Substitutions in a nanobody against a DUF3775 protein

The binder covers a helical stretch near the start of the target chain, together with the loop at its far end. The target is a DUF3775 domain-containing protein from Verrucomicrobiae, and this surface mixes charged and hydrophobic side chains. Every structure here, and every gain, loss or tie, is a computational estimate rather than a measurement.

Target sequence: MDLPFKILNLEQIAEIGLLTDATRAHYARHSESGFHSADNQNDPGPPEAERKRNEAINDLSLEARQELIALYFFGRRIDRNPRYWNSDLRTALTQLNNPNVLDTDNLHDYLKLALKAFGITY

Starting nanobody: DVQLVESGGGLVQPGGSLRLSCAASESGYSSGSMAWYRQGPGEQRELVAVITRKDTPKYADSVKGRFTISRDNAKNMVYLLMSNLRPEDTAVYYCNRLGEGPWGQGTQVTVSS

The two are predicted to dock like this:
Amino acid sequence: MDLPFKILNLEQIAEIGLLTDATRAHYARHSESGFHSADNQNDPGPPEAERKRNEAINDLSLEARQELIALYFFGRRIDRNPRYWNSDLRTALTQLNNPNVLDTDNLHDYLKLALKAFGITY
Amino acid sequence: DVQLVESGGGLVQPGGSLRLSCAASESGYSSGSMAWYRQGPGEQRELVAVITRKDTPKYADSVKGRFTISRDNAKNMVYLLMSNLRPEDTAVYYCNRLGEGPWGQGTQVTVSS
Repeated sequence: MDLPFKILNLEQIAEIGLLTDATRAHYARHSESGFHSADNQNDPGPPEAERKRNEAINDLSLEARQELIALYFFGRRIDRNPRYWNSDLRTALTQLNNPNVLDTDNLHDYLKLALKAFGITY
Repeated sequence: DVQLVESGGGLVQPGGSLRLSCAASESGYSSGSMAWYRQGPGEQRELVAVITRKDTPKYADSVKGRFTISRDNAKNMVYLLMSNLRPEDTAVYYCNRLGEGPWGQGTQVTVSS
């Protein structure tokens, strides 16, 4: 199987994706259950899944992070044609310093769409 | 070419346990990054658990603390031990290398109260 990304690997994608789903589920439970936020002195901080997700993304090499951002952009396309991959890599390079580039709530969904378009069963 | 056979599913009451097995037809196939997926009625297939090449397990939030992935490379086997089962765990369970297809027949797990 020929992957379009060369430095990022499927274990990293799965880890980041599962942590993304866990983070989204945590905040959905807070909203639905009526969880009451304590004042700042009692705030437990972000959930473990969110901290681990951010760490997993931040621990990527610059090249792997570029590929992750490119997969995200590619997965968001209406026409997910592989011919756009090099263009998405170039766009991703311009975004390495943007901490808000990824929609981390939906990141796993977009990664799945991108992998499907490259014929990778995920 | 490689065949994967999932087994160990069945009907179980909530709170029960099952151990799923995944047998690979080629020696060494299960030593890669292996995954369990599941697909419930009318749902999309979802990733449940991964065991990395370095034997590090990762789990979906919905099963963490209840499911344990493991493998026995000598036997070409991957396992999913499921405990404290809930009705929402009802699905067909599939195994393969992470990112590989095609899927086998899977094994049905039904948790019914």

Numbering runs sequentially along each chain, with no antibody scheme. The target's helical surface includes Leu10, Glu11, Ala14, Glu15, Leu18, Ala22 and Arg29, and its tail ends in Thr121 and Tyr122. Each candidate is built on and compared with the reference, the best design so far. Substitutions are always in the binder.

1. Q: Would arginine in place of Gly99 be expected to raise or lower binding to the target? A: Lower it greatly, most likely. In the reference, this CDR3 glycine makes a backbone-to-backbone hydrogen bond with the target's Thr121. The candidate has no reliable docked structure, but a long side chain plausibly lacks room where two backbones lie so close.

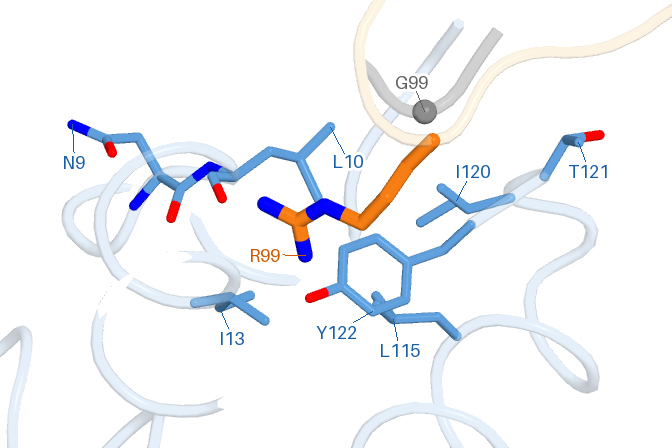
Arginine in place of Gly99, laid onto the earlier pose near the target's Leu10, Thr121 and Tyr122, with the old side chain gray, the new one orange and target residues blue. Only one of the repeated predictions is pictured each time, with dashes for its possible hydrogen bonds; some don't hold up in repeat predictions, and the text doesn't count them.

2. Q: Is leucine in place of Arg53 predicted to leave the target bound more firmly? A: No, less firmly, by prediction. Arg53, in CDR2, hydrogen-bonds through its backbone to the target's Glu11, and the leucine candidate cannot be placed with confidence. Leucine keeps that backbone, so the cost may come from replacing a positive side chain with a hydrophobic one beside an acid.

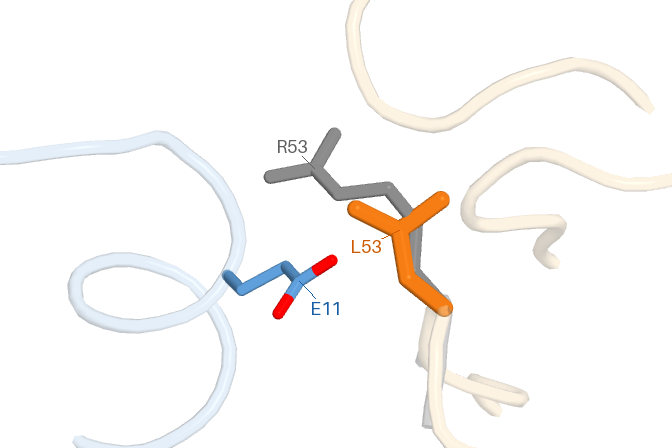
Leucine in place of Arg53, with the target's Glu11.

3. Q: What does isoleucine in place of Ser33 do to target engagement? A: Engagement is predicted to be much weaker. Ser33, in CDR1, rests against the target's Glu11 and hydrogen-bonds to it. With isoleucine, the binding position becomes uncertain. The hydroxyl is gone, but the branched side chain may simply be too large for this spot.

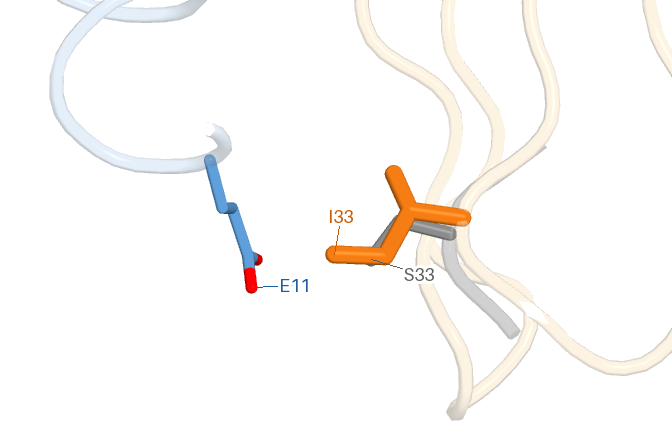
Isoleucine in place of Ser33, with the target's Glu11.

4. Q: Which is predicted to bind more tightly, the reference or a candidate with histidine in place of Ser33 and tyrosine in place of Lys58? A: The reference, by a wide computed margin. The pair replaces both the serine touching the target's Glu11 and the CDR2 lysine that forms a salt bridge with its Glu15. No dependable complex emerges. Either ring could crowd the helix, and their effects cannot be separated.

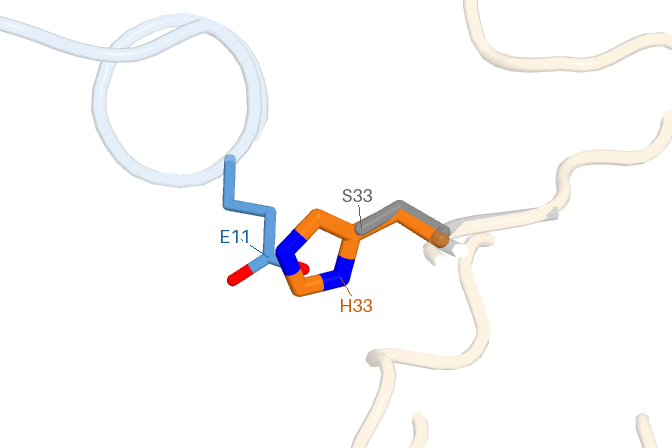
Histidine in place of Ser33, laid onto the earlier pose beside the target's Glu11.

5. Q: Does glycine in place of Glu100 make this a weaker binder, as modelled? A: No, it is predicted to be a stronger one. The CDR3 glutamate only grazes the target's Met1 and Thr121, whereas glycine makes a backbone hydrogen bond to Thr121. The binder's Leu98 loses contact with the target's Ala14. Glycine's flexibility may let the loop settle against the tail, and shedding a charge near the target's terminal carboxylate could help too. This candidate becomes the reference.

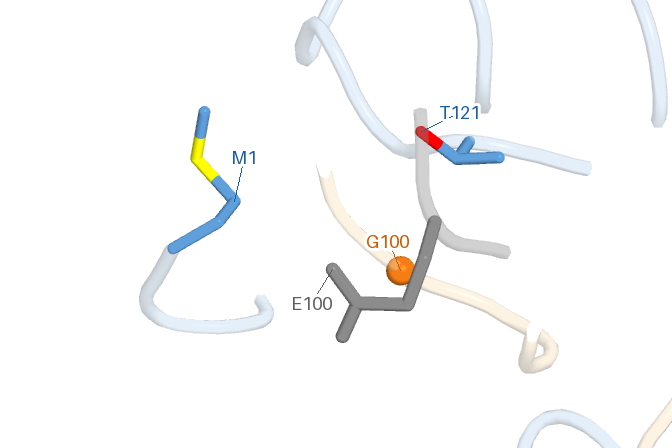
Glycine in place of Glu100, with the target's Met1 and Thr121.

6. Q: Is asparagine in place of Lys58 predicted to raise or lower binding? A: Lower it sharply, according to the prediction. Lys58 lies along the target's Glu15 as well as pairing with its charge. The asparagine candidate finds no convincing placement. Short, polar and neutral, asparagine probably supplies neither the salt bridge nor the packing of lysine's hydrocarbon stem.

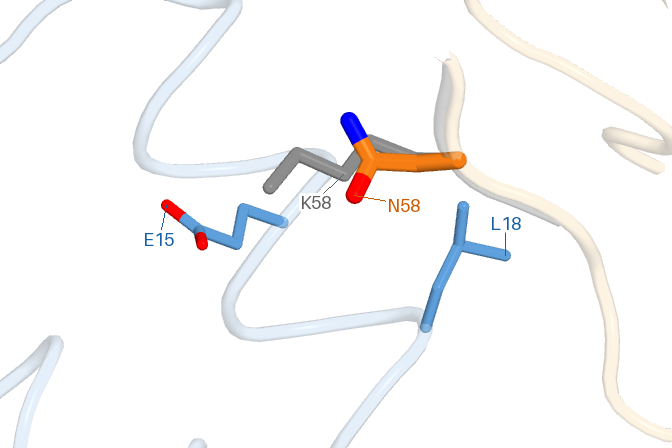
Asparagine in place of Lys58, laid onto the earlier pose near the target's Glu15 and Leu18.

7. Q: Is the target expected to be held more firmly with aspartate in place of Gly101? A: No, the predicted hold is far looser. Both residues only brush the target's Thr121, so the contacts do not explain the drop. CDR3 may need a backbone shape here that glycine adopts more easily.

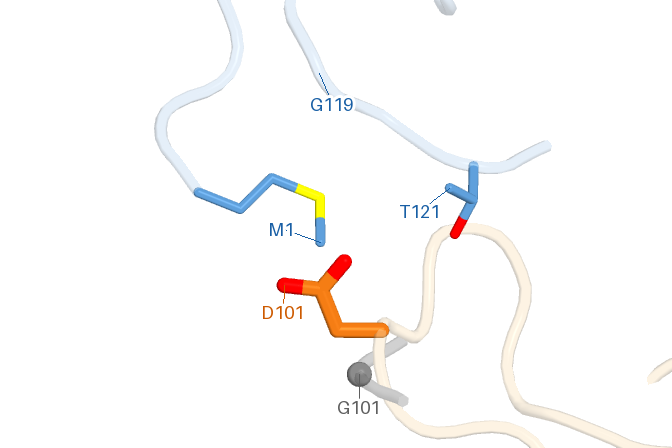
Aspartate in place of Gly101, with the target's Met1, Gly119 and Thr121.

8. Q: How does tyrosine in place of Gly101 affect predicted engagement? A: It probably weakens it a great deal. Glycine's light touch on the target's Thr121 gives way to a complex that cannot be modelled confidently. An acid and an aromatic ring both fare badly here, which suggests the loop depends on glycine itself.

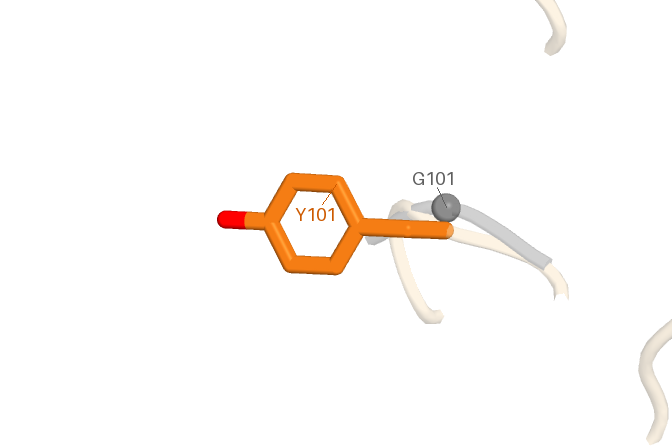
Tyrosine in place of Gly101, with no target residue near enough to be drawn.

9. Q: Compare the reference with a candidate carrying isoleucine in place of Lys58: which is predicted to bind more tightly? A: The candidate is expected to. It gives up the salt bridge to the target's Glu15 but still packs against that residue. Set beside asparagine, this suggests that hydrophobic contact matters more here than charge. Glutamate has a hydrocarbon stem to lean on, and exposed salt bridges often gain little over contact with water. Isoleucine is carried forward.

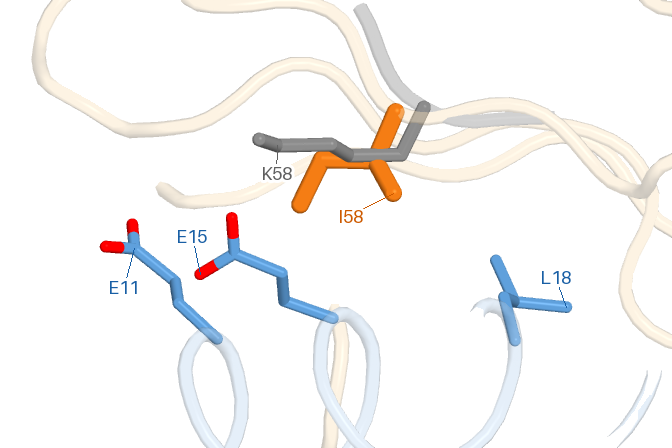
Isoleucine in place of Lys58, with the target's Glu11, Glu15 and Leu18.

10. Q: Are glycine in place of Lys54 and arginine in place of Gly100 expected to make a weaker binder? A: Yes, weaker in the prediction. Position 54, in CDR2, has no lasting target contact with either residue. Arg100 still hydrogen-bonds to the target's Thr121, backbone to backbone, but the binder's framework Asp61 loses its salt bridge with the target's Arg29. That distant loss hints at a shift of the whole binder, which either substitution could cause.

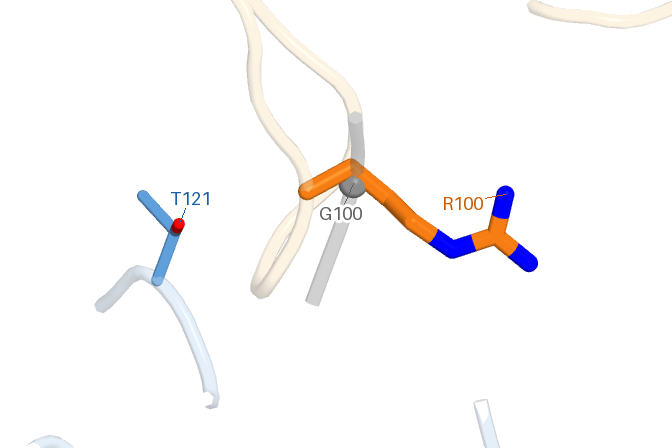
Arginine in place of Gly100, with the target's Thr121.

11. Q: Would alanine in place of Ser33, with leucine in place of Ile58, be expected to raise or lower binding? A: Raise it, most likely. Ala33 still packs against the target's Glu11, though the hydrogen bond is gone. Leu58 keeps the contact with the target's Glu15 and also reaches its Ala14. Leucine's shape may fit the helix better, but neither substitution can claim the gain alone. The serine hydroxyl does appear dispensable, pointing to size as the earlier problem with isoleucine at 33. Both substitutions join the reference.

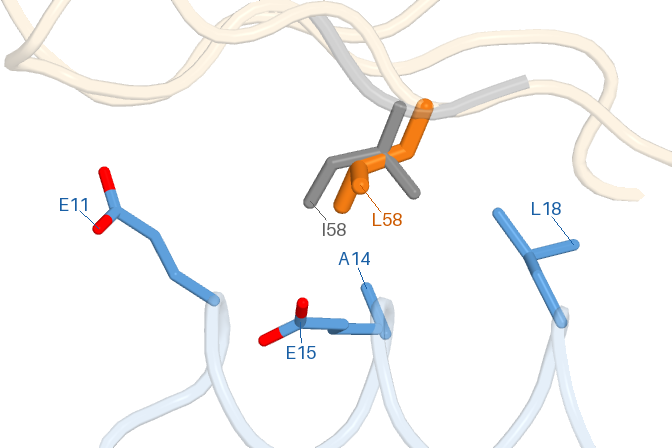
Leucine in place of Ile58, with the target's Glu11, Ala14, Glu15 and Leu18.

12. Q: With serine in place of both Arg53 and Gly100, is the target predicted to be bound more firmly? A: No, less firmly, as modelled. In this reference, Arg53 packs against the target's Glu11 and forms a salt bridge with it. Ser53 keeps the backbone hydrogen bond and trades those contacts for a second hydrogen bond. Ser100 and its neighbour Gly99 both lose their bonds to the target's Thr121. The binder's Leu98 gains contact with Tyr122, while its Leu58 leaves Ala14. With both helix and tail contacts disturbed, the cost cannot be assigned to one serine.

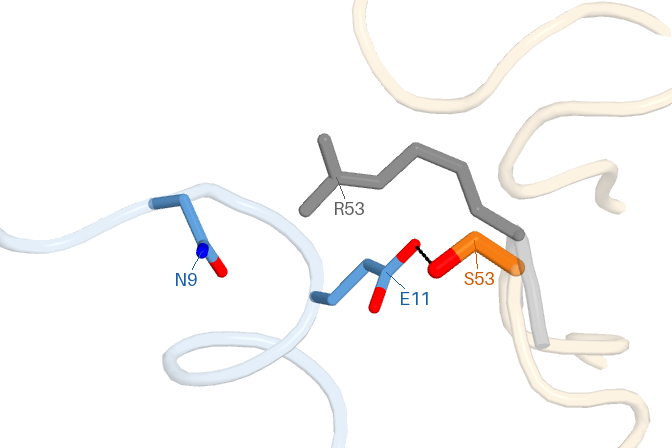
Serine in place of Arg53, with the target's Asn9 and Glu11.

13. Q: What follows for engagement from alanine in place of Gly99? A: Weaker engagement is expected. Alanine packs against the target's Leu10 and Tyr122, and the binder's Leu98 picks up Ala14 and Tyr122. However, positions 99 and 100 both lose their hydrogen bonds to Thr121. The binder's Leu47 and Leu58 lose Tyr122 and Ala14 respectively, and its Lys64 comes near the target's like-charged Lys52. One methyl group seems enough to unseat the loop, and the new packing does not compensate.

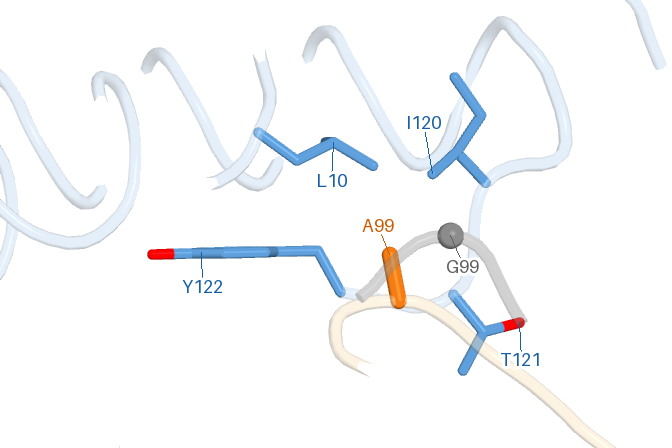
Alanine in place of Gly99, with the target's Leu10, Ile120, Thr121 and Tyr122.

14. Q: Which is expected to bind more tightly, a candidate with leucine in place of Gly99 or the reference? A: The reference is predicted to, by far. Leucine touches the target's Leu10, but both backbone bonds from positions 99 and 100 to Thr121 disappear, as does the salt bridge from the binder's Arg53 to Glu11. Alanine, leucine and arginine together suggest that side chains here keep the backbones apart, with larger ones costing more.

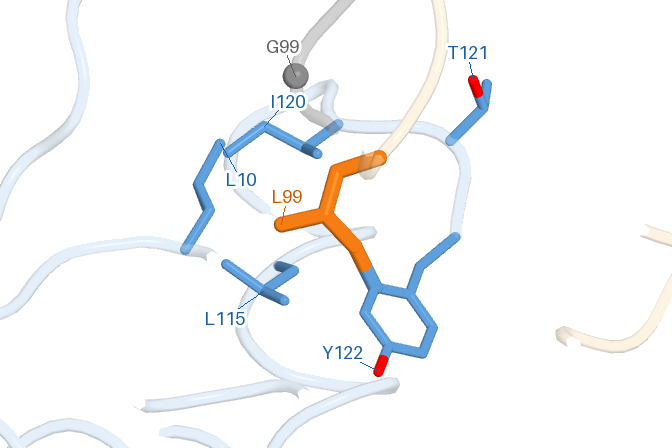
Leucine in place of Gly99, with the target's Leu10, Leu115, Thr121 and Tyr122.

15. Q: Does leucine in place of Tyr59 weaken the binder, as modelled? A: No, predicted binding is about the same. Either side chain at this CDR2 position makes only glancing contact with the target's Leu18, so there seems little to gain or lose. The reference keeps its tyrosine.

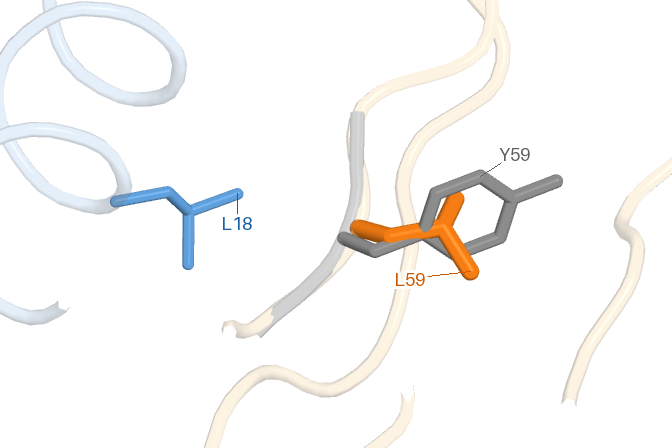
Leucine in place of Tyr59, with the target's Leu18.

16. Q: Are glycine in place of Lys54 and isoleucine in place of Leu58 expected to raise or lower binding? A: Lower it, most likely. Position 54 again stays clear of the target. Ile58 still meets the target's Glu15 but touches Leu18 instead of Ala14. This fits a preference for leucine, although glycine at 54 might also loosen CDR2, and it is never tested alone.

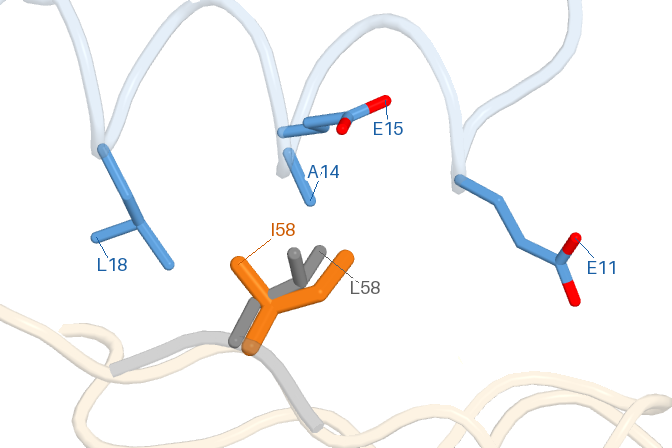
Isoleucine in place of Leu58, with the target's Glu11, Ala14, Glu15 and Leu18.

17. Q: Do tyrosine in place of Ala33 and arginine in place of Thr52 give a firmer computed hold on the target? A: No, a much weaker one is predicted. Ala33 and the CDR2 residue Thr52 both sit against the target's Glu11, and enlarging them leaves no trustworthy binding position. Arginine's charge might seem suited to glutamate, but crowding by either newcomer could outweigh it.

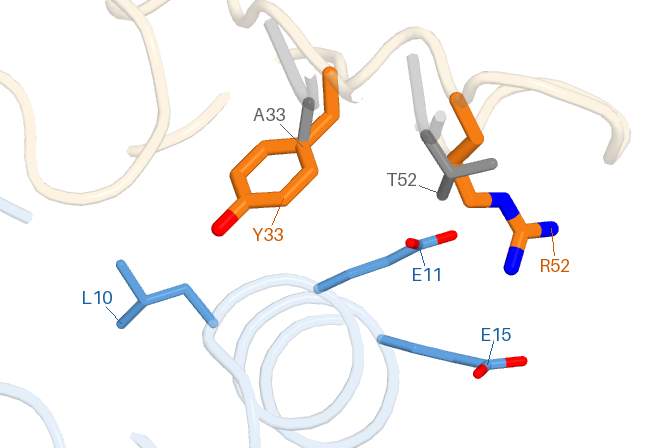
Arginine in place of Thr52 and tyrosine in place of Ala33, with the target's Leu10, Glu11 and Glu15.

The best design is candidate 11, with alanine in place of Ser33, leucine in place of Lys58 and glycine in place of Glu100. Its interface is modelled with confidence, and it is predicted to bind far better than the starting nanobody.

Final nanobody: DVQLVESGGGLVQPGGSLRLSCAASESGYSSGAMAWYRQGPGEQRELVAVITRKDTPLYADSVKGRFTISRDNAKNMVYLLMSNLRPEDTAVYYCNRLGGGPWGQGTQVTVSS

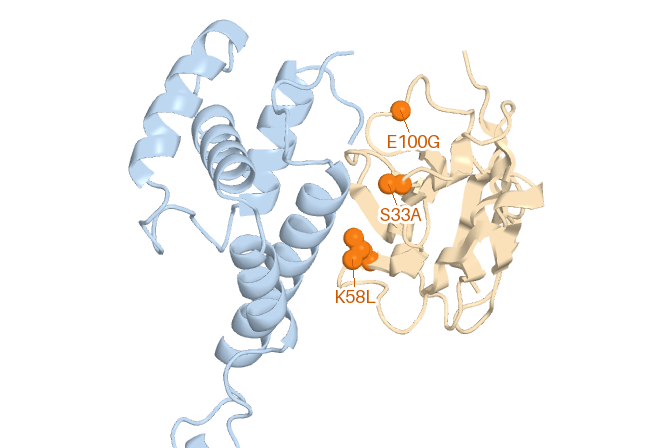
The whole final complex, with the target pale blue, the binder pale orange and the side chains that differ from the start as orange spheres.

On the target's helix, the predictions favor a close fit around Glu11: a small residue at binder position 33, threonine at 52, and arginine at 53 for its salt bridge. Beside the target's Ala14 and Glu15, they favor an aliphatic side chain at 58, with leucine in the best combination, over lysine or asparagine.

At the target's tail, they favor glycines at binder positions 99, 100 and 101, the first two hydrogen-bonding to Thr121 through their backbones. Several contacts that are never directly varied complete the interface. The binder's Leu98 packs against Leu10 and Glu11, its Tyr37 against Tyr122, its Leu47 against Leu18 and Tyr122, and its Trp103 against Thr121, while its Asp61 meets Ala22 and pairs with Arg29.

The predictions argue against bulk at 33, against replacing the CDR3 glycines, and against trading backbone hydrogen bonds at the tail for extra hydrophobic contact.